Q: The target is riboflavin synthase from Halobacteria: MFTGIVEATGEVVSIEDADEGRRIEVAAPFSADLEGGQSVAISGACLTVEAFDAERFELFLSEETLERTYLDSIAVGDAVNLERALPADGRFDGHFVQGHVDGVGEVTHVEQVGDDWYFGFSLPDSLARYVVEKGSIAVDGISLTVADLRADEFTVAVIPATYDRTTLSEKSIGDPVHLEVDVVAKYVERLTEGYR

The starting nanobody, numbered sequentially along its chain, is: QVQLQESGGGLVQAGGSLRLSCVASGRSIFFLIMVWFRQAPGKERKFVAAILNESIQYAESVKGRFTISRDNAKNTVHLQMNSLKPEDTAVYYCHSVDLEEDKEYWGKGTQVTVSS

Computed backbone of the complex, before any changes:
């Protein structure tokens, strides 16, 4: 379980194809502090640490993960957002993030106004019903608040600290992002479809 | 392992207010989607409201009249019910969903009766 408060960015340093998926290695500032079997969100996708040392850790991407995410198209040298799974007694900022990518959107707009950044993202049709103005959404594992909402896109305001600490500083128009909608909205939608 | 105990039900006249509480034990509500359902006599159980931390959803029939809130220190959720109507008469159930264990729990319910 995650909060959408990105701890650091990491760098993809190795990619190796396997029969039923892909292994990647990521360089991370907290790699020495990991535990085997620990969950880490990689740009919002929850993955299990298989191996690690002081500088890097190894993850396995299943075929399902590669199909649901843009991680099948990453390259060595790419930056990723990192968040370790929340400890049971941890403080909670942001919102509840499962690390289960619901869809992939694209950057549609990037603009700096004063000190703040404004990003636009495309919104897949299947997710639109879960997204509301002033609601929470995770973008590449970053907990953000929806500013403006349209049928096929939404915008967010991003403060400098978030822009600088995350991969948002490296995103350009057309780049993919992972989207995870609010888990309460998904759960309630299933309940309220009225099938009692 | 999770136990839910509702309280605060009772008889109230139309236009009145009640405040329901649900105390959870065995698990922090931080990890639980906490949900209120209600069931009128002879009818199916219907969703009322849900909360997980700052994320809140309401059934359309109660928006603007009911407010769900949480008190993490007491591991409790509340349902403040204002402007009550006779059609709000039901047994109100506290329900929880543990996202990590993929388990659901139900309270025993508390009766709310709104007289005309």
């Amino acid at each position: 379980m995650f909060t959408g408060i990105v701890e650091a960015t990491g760098e993809v340093v190795s990619i190796e194809d396997a029969d039923e998926g892909r292994r990647i290695e990521v360089a991370a500032p907290f790699s020495a502090d990991l535990e085997g079997g620990q969950s880490v969100a990689i740009s919002g996708a929850c993955l299990t640490v298989e191996a690690f040392d002081a500088e890097r850790f190894e993850l396995f991407l299943s075929e399902e993960t590669l199909e649901r995410t843009y991680l099948d198209s990453i390259a060595v040298g790419d930056a990723v957002n990192l968040e370790r799974a929340l400890p049971a007694d941890g403080r909670f900022d942001g919102h509840f993030v499962q690390g289960h990518v619901d869809g992939v959107g694209e950057v549609t707009h990037v603009e700096q106004v004063g000190d703040d950044w404004y990003f636009g993202f495309s919104l897949p049709d299947s997710l639109a019903r879960y997204v509301v103005e002033k609601g929470s959404i995770a973008v590449d594992g970053i907990s953000l608040t929806v500013a403006d909402l349209r049928a096929d896109e939404f915008t967010v305001a991003v403060i400098p600290a978030t822009y600088d600490r995350t991969t948002l500083s490296e995103k350009s128009i057309g780049d993919p992002v992972h989207l995870e909608v609010d888990v309460v909205a998904k759960y309630v939608e299933r309940l309220t479809e009225g099938y009692r | 392992q999770v136990q839910l105990q509702e309280s605060g039900g009772g008889l109230v006249q139309a236009g009145g207010s009640l405040r329901l509480s649900c105390v959870a034990s065995g698990r922090s509500i931080f990890f639980l989607i906490m949900v209120w359902f209600r069931q009128a006599p002879g009818k199916e159980r219907k969703f009322v409201a849900a909360i997980l931390n700052e994320s809140i959803q309401y059934a359309e029939s109660v928006k603007g009249r009911f407010t769900i809130s949480r008190d993490n220190a007491k591991n409790t959720v509340h349902l403040q019910m204002n402007s009550l109507k006779p059609e709000d008469t039901a047994v109100y159930y506290c329900h929880s969903v543990d996202l990590e264990e993929d388990k659901e729990y139900w309270g025993k319910g508390t009766q709310v009766t709104v007289s005309s």

A: Every structure and outcome here is computed, and none has been confirmed by experiment.

Q: Does changing the binder's Phe31 to Ala and Leu52 to Phe improve predicted complementarity with the target?

A: No, predicted binding worsens. In the template, the best design so far, Phe31 in CDR1 rests against the target's Met1 and Ala88, and Leu52 in CDR2 against its Phe96 and Val184. The mutant has no reliable placement. Losing one ring may leave a gap, while adding the other may cause crowding.

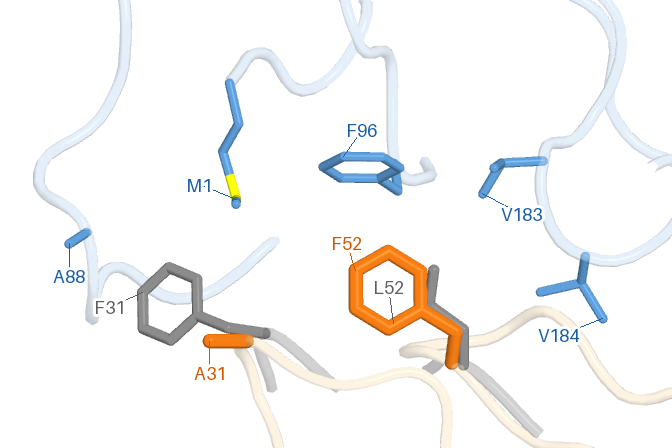
Phe31 to Ala and Leu52 to Phe near the target's Met1, Ala88, Phe96 and Val184, with old side chains gray, new ones orange and target residues blue. Only one of the repeated predictions is pictured each time, with dashes for its possible hydrogen bonds; only those that persist from model to model count as bonds in the text.

Q: Gain, loss or no change from Ala50 to Gly in CDR2?

A: A predicted loss. Ala50 only grazes the target's helical Val184 and Val188, yet the mutant cannot be positioned with confidence. So little contact hardly explains this; glycine may loosen the binder's backbone.

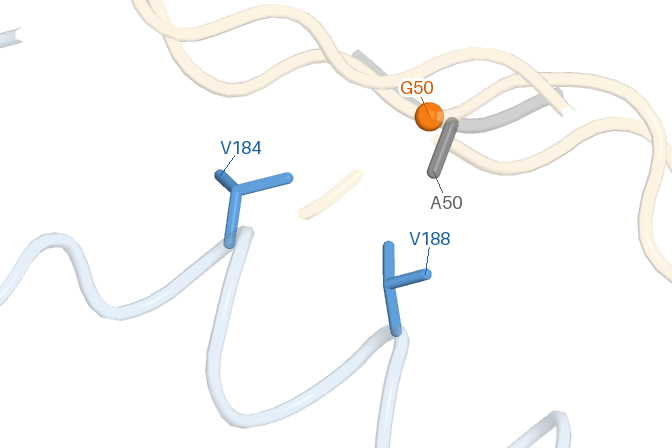
Ala50 to Gly beside the target's Val184 and Val188.

Q: What is the expected effect of Glu54 to Ile on binding?

A: Essentially none is expected, so the template stays. Glu54 in CDR2 has no consistent partner, whereas Ile lies against the target's loop residues Gly94 and His95. The binder's Phe31 meanwhile loses the target's Met1, which may offset the new packing.

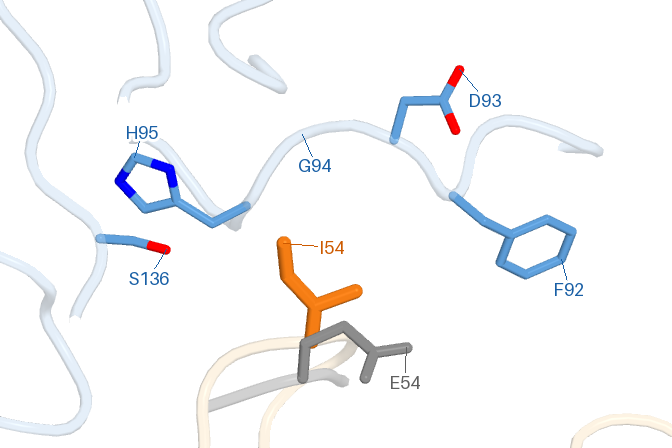
Glu54 to Ile by the target's Gly94 and His95.

Q: Is the Phe30 to Arg mutant a stronger or weaker binder than the template?

A: Stronger, by prediction, and it becomes the template. Phe30 in CDR1 packs against the target's Met1 and Phe92, while Arg only brushes the loop at Ala88, Asp89 and Gly90. The binder's Phe31 also loses the target's Ala88. These contacts do not explain the gain, though a positive charge may suit a loop carrying Asp89.

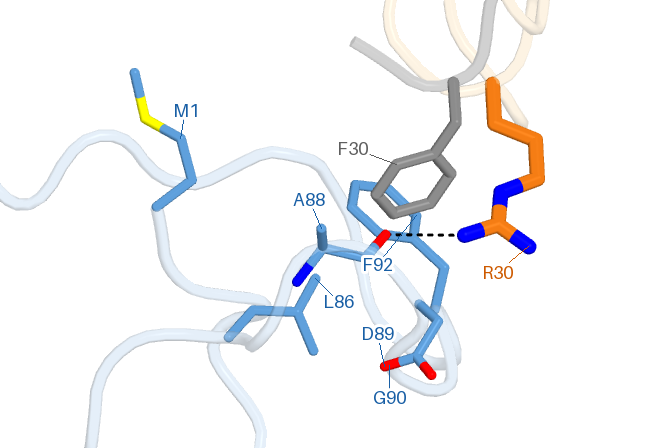
Phe30 to Arg among the target's Met1, Ala88, Asp89, Gly90 and Phe92.

Q: Were the binder to carry Leu52 to Tyr, Asn53 to Ser and Val97 to Pro, how would it fare?

A: Likely far worse than the template. Leu52 normally meets the target's Phe96 and Val184, Asn53 its Phe92, and Val97 in CDR3 its Tyr187. No dependable arrangement emerges for the mutant. Tyrosine's bulk or proline's rigidity could be responsible, but the changes cannot be separated.

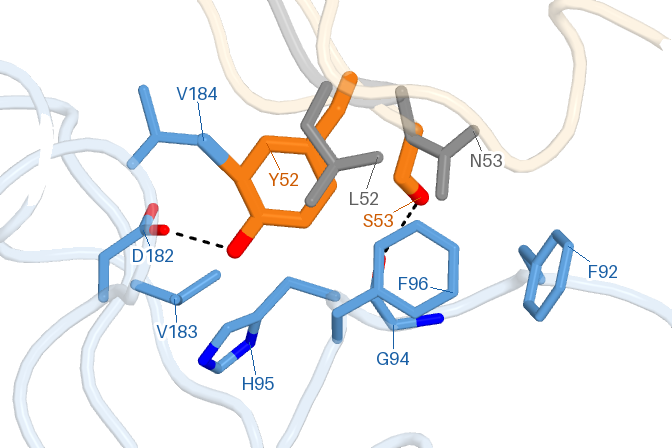
Leu52 to Tyr and Asn53 to Ser near the target's Phe92, Phe96 and Val184.

Q: What happens to predicted affinity with Ile33 to Asn, Ser55 to Arg and Leu99 to Pro?

A: It falls sharply, and the binder's position becomes uncertain. In the template, Ile33 in CDR1 and Leu99 in CDR3 cover the target's Tyr187 and Val183, respectively. Ser55 in CDR2 hydrogen-bonds to its Asp182 and touches Val184. Arg could in principle pair with Asp182 but may not fit, and the other changes probably sacrifice nonpolar packing.

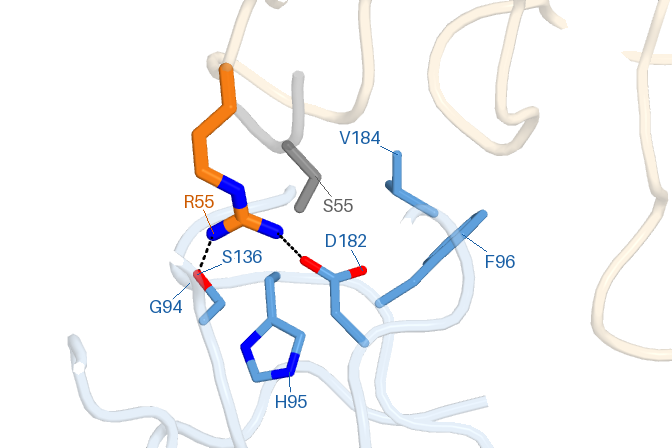
Ser55 to Arg beside the target's Asp182 and Val184.

Q: Does Leu52 to Pro alone improve the modelled fit?

A: No, predicted binding worsens greatly, with no trustworthy placement. Proline probably cannot fill leucine's place against the target's Phe96 and Val184, and it may also distort CDR2.

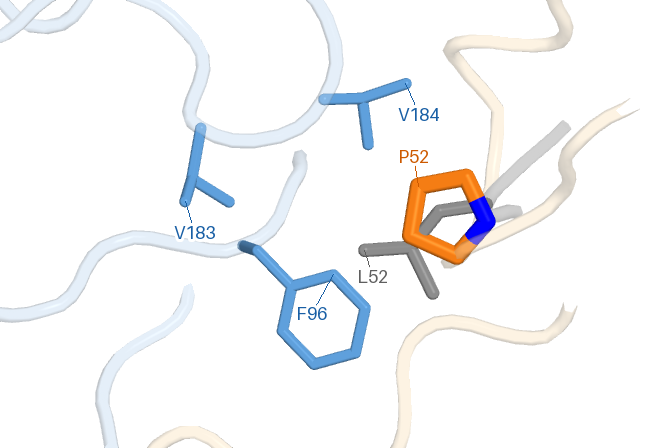
Leu52 to Pro facing the target's Phe96, Val183 and Val184.

Q: Gain, loss or no change from Arg30 to Tyr, Glu54 to Thr and Val97 to Tyr?

A: No real change is predicted, and the template stays. Tyr30 trades arginine's light loop contact for packing on the target's Met1 and Phe92. Thr54 skims its Gly94 and His95, and Tyr97 keeps valine's partner, Tyr187. The binder's Val35 also reaches the target's Leu191, but the added packing brings no net benefit.

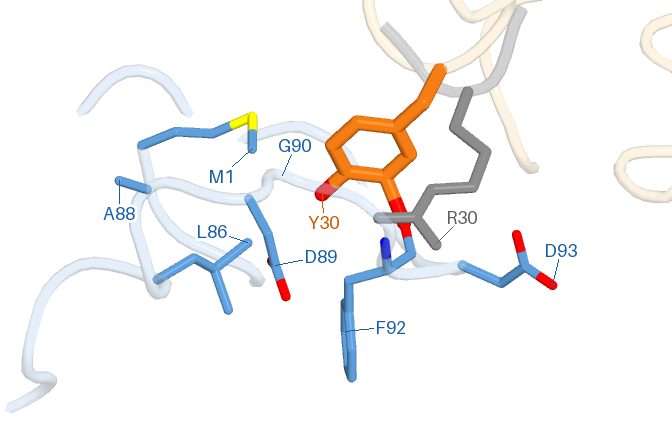
Arg30 to Tyr near the target's Met1, Phe92 and loop from Ala88 to Gly90.

Q: What effect is expected from Arg30 to Lys, Leu52 to Ile and Ser55 to Asn?

A: They are expected to diminish binding greatly, leaving no convincing bound arrangement. The changes look conservative, but Ile branches nearer the backbone than Leu, which may spoil the fit against the target's Phe96 and Val184. Asn may be too large for serine's place by Asp182, and Lys keeps arginine's charge but shortens its reach toward the Ala88 loop.

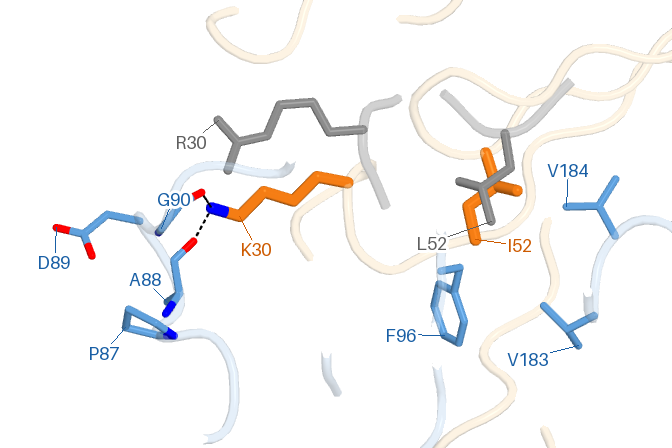
Arg30 to Lys and Leu52 to Ile with the target's Ala88, Gly90, Phe96 and Val184.

Q: Is the mutant with Leu32 to Met and Val97 to Lys stronger or weaker?

A: Stronger in the prediction, so both changes enter the template. Neither residue at position 32 in CDR1 holds a steady contact, and Lys97 lies against the target's Tyr187 as Val did, plausibly through its hydrocarbon stem. New packing appears elsewhere: the binder's Phe31, Ile33 and His95 meet the target's Phe96, Val183 and Tyr187, respectively. The loops may settle better, though neither change can be credited alone.

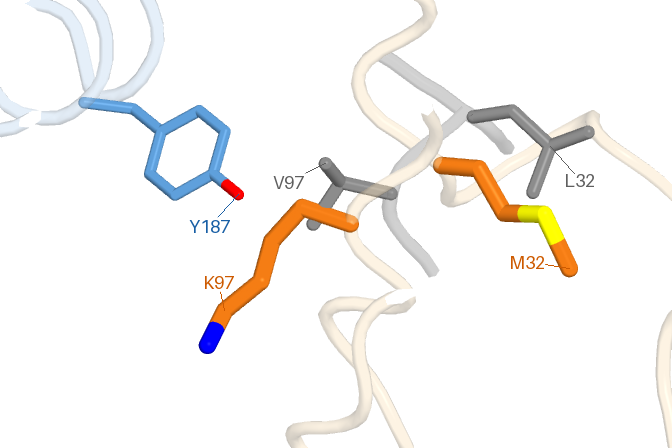
Val97 to Lys and Leu32 to Met, with the target's Tyr187.

Q: How would the binder fare with Glu54 to Ile, Gln57 to Glu and Leu99 to Phe?

A: Likely better, and all three are carried forward. Ile54 packs on the target's Gly94 and His95, where Glu only grazed Gly94. Glu57 in CDR2 adds the target's Val188 to glutamine's Val184 and Ala185. Phe99 keeps leucine's Phe96 and Val183 and adds Tyr187, a natural partner for an aromatic ring.

Elsewhere, the binder's Glu100 gains a hydrogen bond to the target's Met1 backbone, and Phe31 trades Phe96 for Ala88, while Ile33 loses Val183 and Glu104 loses a hydrogen bond to Tyr187. Ile54 alone was neutral earlier, so the gain may come from the other changes or the combination.

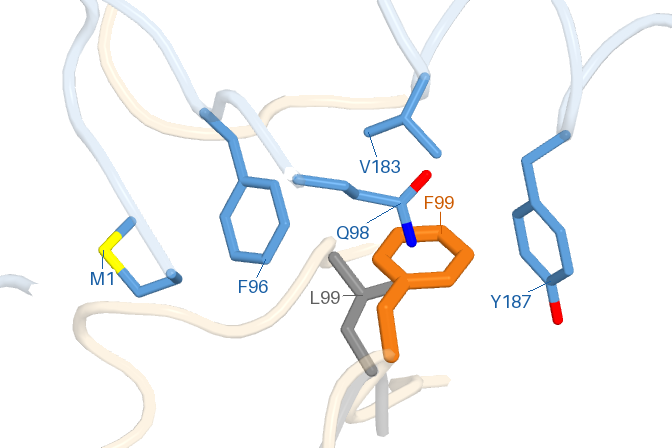
Leu99 to Phe among the target's Phe96, Val183 and Tyr187.

Q: How does predicted affinity respond to Arg30 to Tyr with Phe99 to Val?

A: It drops steeply. In this template, Arg30 hydrogen-bonds to the target's backbone at Ala88 and Gly90, whereas Tyr only glances off Leu86 and Phe92. Val99 keeps the target's Phe96 but loses Val183 and Tyr187. The binder's Ile33 and Val35 pick those up, but its Phe31 loses Leu86, Ala88 and Phe92. Tyr30 was tolerated in an earlier mutant, so the smaller Val99 or the altered surroundings may matter.

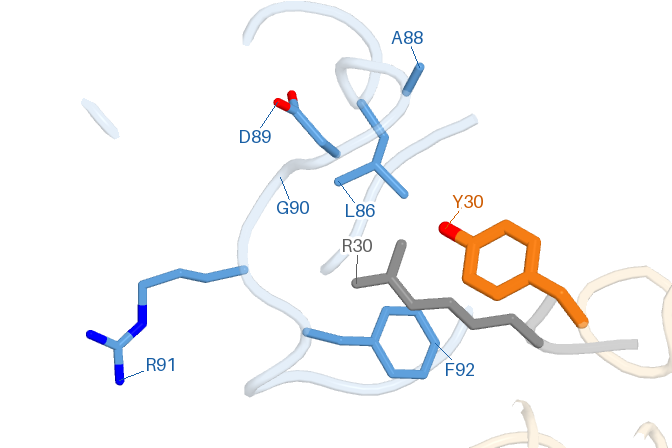
Arg30 to Tyr by the target's Leu86, Ala88, Gly90 and Phe92.

Q: Do Arg30 to Glu, Ser55 to Val and Glu57 to Trp improve predicted complementarity?

A: No, predicted binding is much worse, and the binder shifts. Glu30 cannot donate arginine's hydrogen bonds and has no stable contact. Val55 loses the target's Asp182 and Val184, ending up loosely beside Val132, Lys134 and Gly135. Trp57 retains only Val188. Although the binder's Phe47 and Phe99 gain packing on the helix, its Phe31 leaves the target's Met1, Leu86 and Ala88.

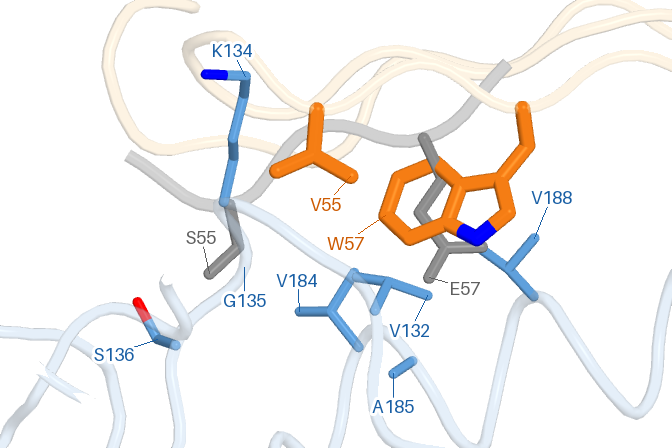
Glu57 to Trp and Ser55 to Val with the target's Val132, Lys134, Gly135, Val184 and Val188.

Q: Gain, loss or no change from Phe31 to Leu, Ile33 to Val and Leu52 to Ile?

A: A large predicted loss. Leu31 keeps the target's Met1 and Phe92 but gives up Leu86 and Ala88. Val33 keeps Tyr187 and Ile52 keeps Phe96, but both lose Val184. The binder's Ile54 also slips off the target's Gly94. All three replacements are hydrophobic, which suggests that size and shape matter here too.

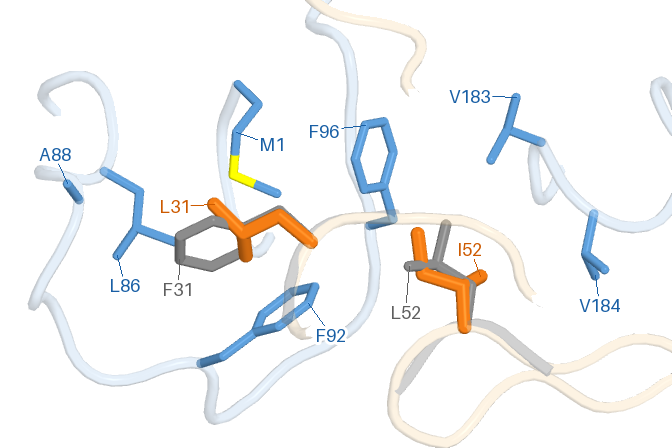
Phe31 to Leu and Leu52 to Ile near the target's Met1, Leu86, Ala88, Phe92, Phe96 and Val184.

Q: What is the expected effect of Arg30 to Leu, Phe99 to Leu and Glu104 to Val?

A: They are expected to diminish binding. Leu30 exchanges the backbone hydrogen bonds for packing on the target's Phe92, and Leu99 loses Tyr187. Glu104 in CDR3 forms a salt bridge with the target's Arg190, whereas Val merely brushes Tyr187. The binder's Glu100 also loses its bond to Met1. Small packing rearrangements around its Phe31 and Ile33 apparently cannot compensate.

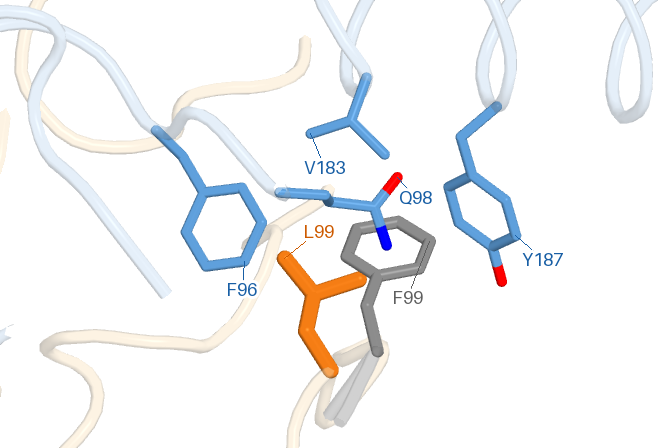
Phe99 to Leu beside the target's Phe96, Val183 and Tyr187.

Q: Is the mutant with Arg30 to Gln and Glu57 to Met stronger or weaker?

A: It is predicted to be weaker. Met57 preserves glutamate's packing on the target's Val184, Ala185 and Val188. The shorter, neutral Gln30 only skims Gly90 and Phe92, without arginine's hydrogen bonds, and the binder's Glu100 loses its bond to the target's Met1. The missing bonds are a plausible cause, though Met57 may contribute.

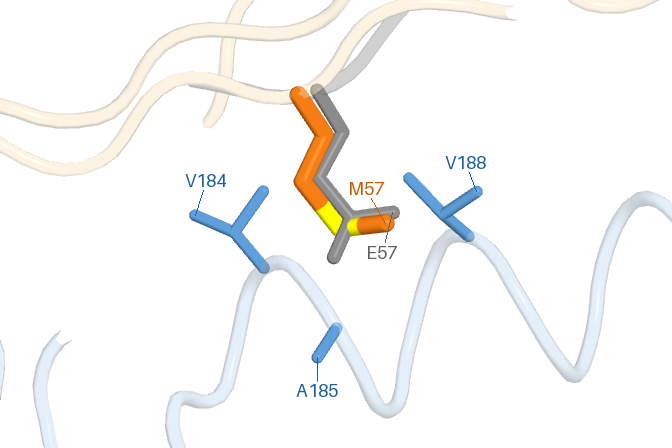
Glu57 to Met against the target's Val184, Ala185 and Val188.

Q: Which design comes out best overall?

A: The template carrying Arg30, Met32, Ile54, Glu57, Lys97 and Phe99. It is predicted to bind far better than the starting nanobody, with moderate confidence in the interface.

Its sequence is: QVQLQESGGGLVQAGGSLRLSCVASGRSIRFMIMVWFRQAPGKERKFVAAILNISIEYAESVKGRFTISRDNAKNTVHLQMNSLKPEDTAVYYCHSKDFEEDKEYWGKGTQVTVSS

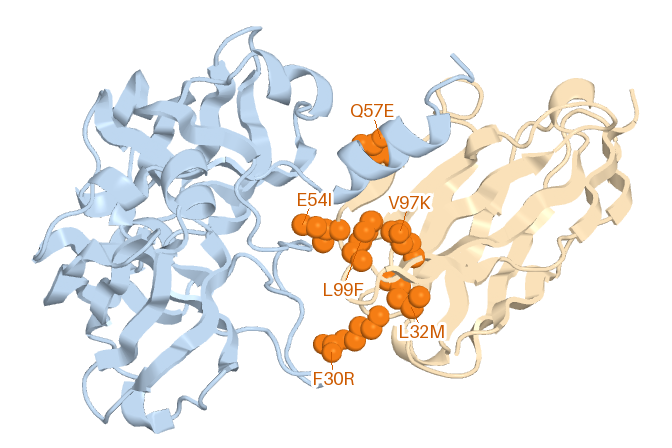
The final complex, with the target pale blue, the binder pale orange and side chains that differ from the start as orange spheres.

Q: What does this target want from a binder?

A: The predictions favor close nonpolar packing along the target's helix from Val183 to Thr192 and on nearby Phe96. On the binder, that means Leu52, Ile33 and aromatic Phe99, with framework Phe37 and Phe47 covering the helix's far end. The binder's Phe31 spans the target's Met1, Leu86, Ala88 and Phe92.

They also favor well-placed polar groups: Arg30 and Asn53 bonding to the target's loop backbone, small Ser55 to Asp182, Glu100 to the Met1 backbone and Glu104 to Arg190. Binder positions 54 and 97 look more tolerant, with Lys97 accepted despite the target's like-charged Arg190 nearby.

The predictions argue against Gly50 and Pro52, each tested alone. With less certainty, since the changes come in groups, they disfavor other replacements for Leu52, smaller side chains at 31, 33 and 99, larger ones at 55, and giving up Arg30 once it bonds to the loop.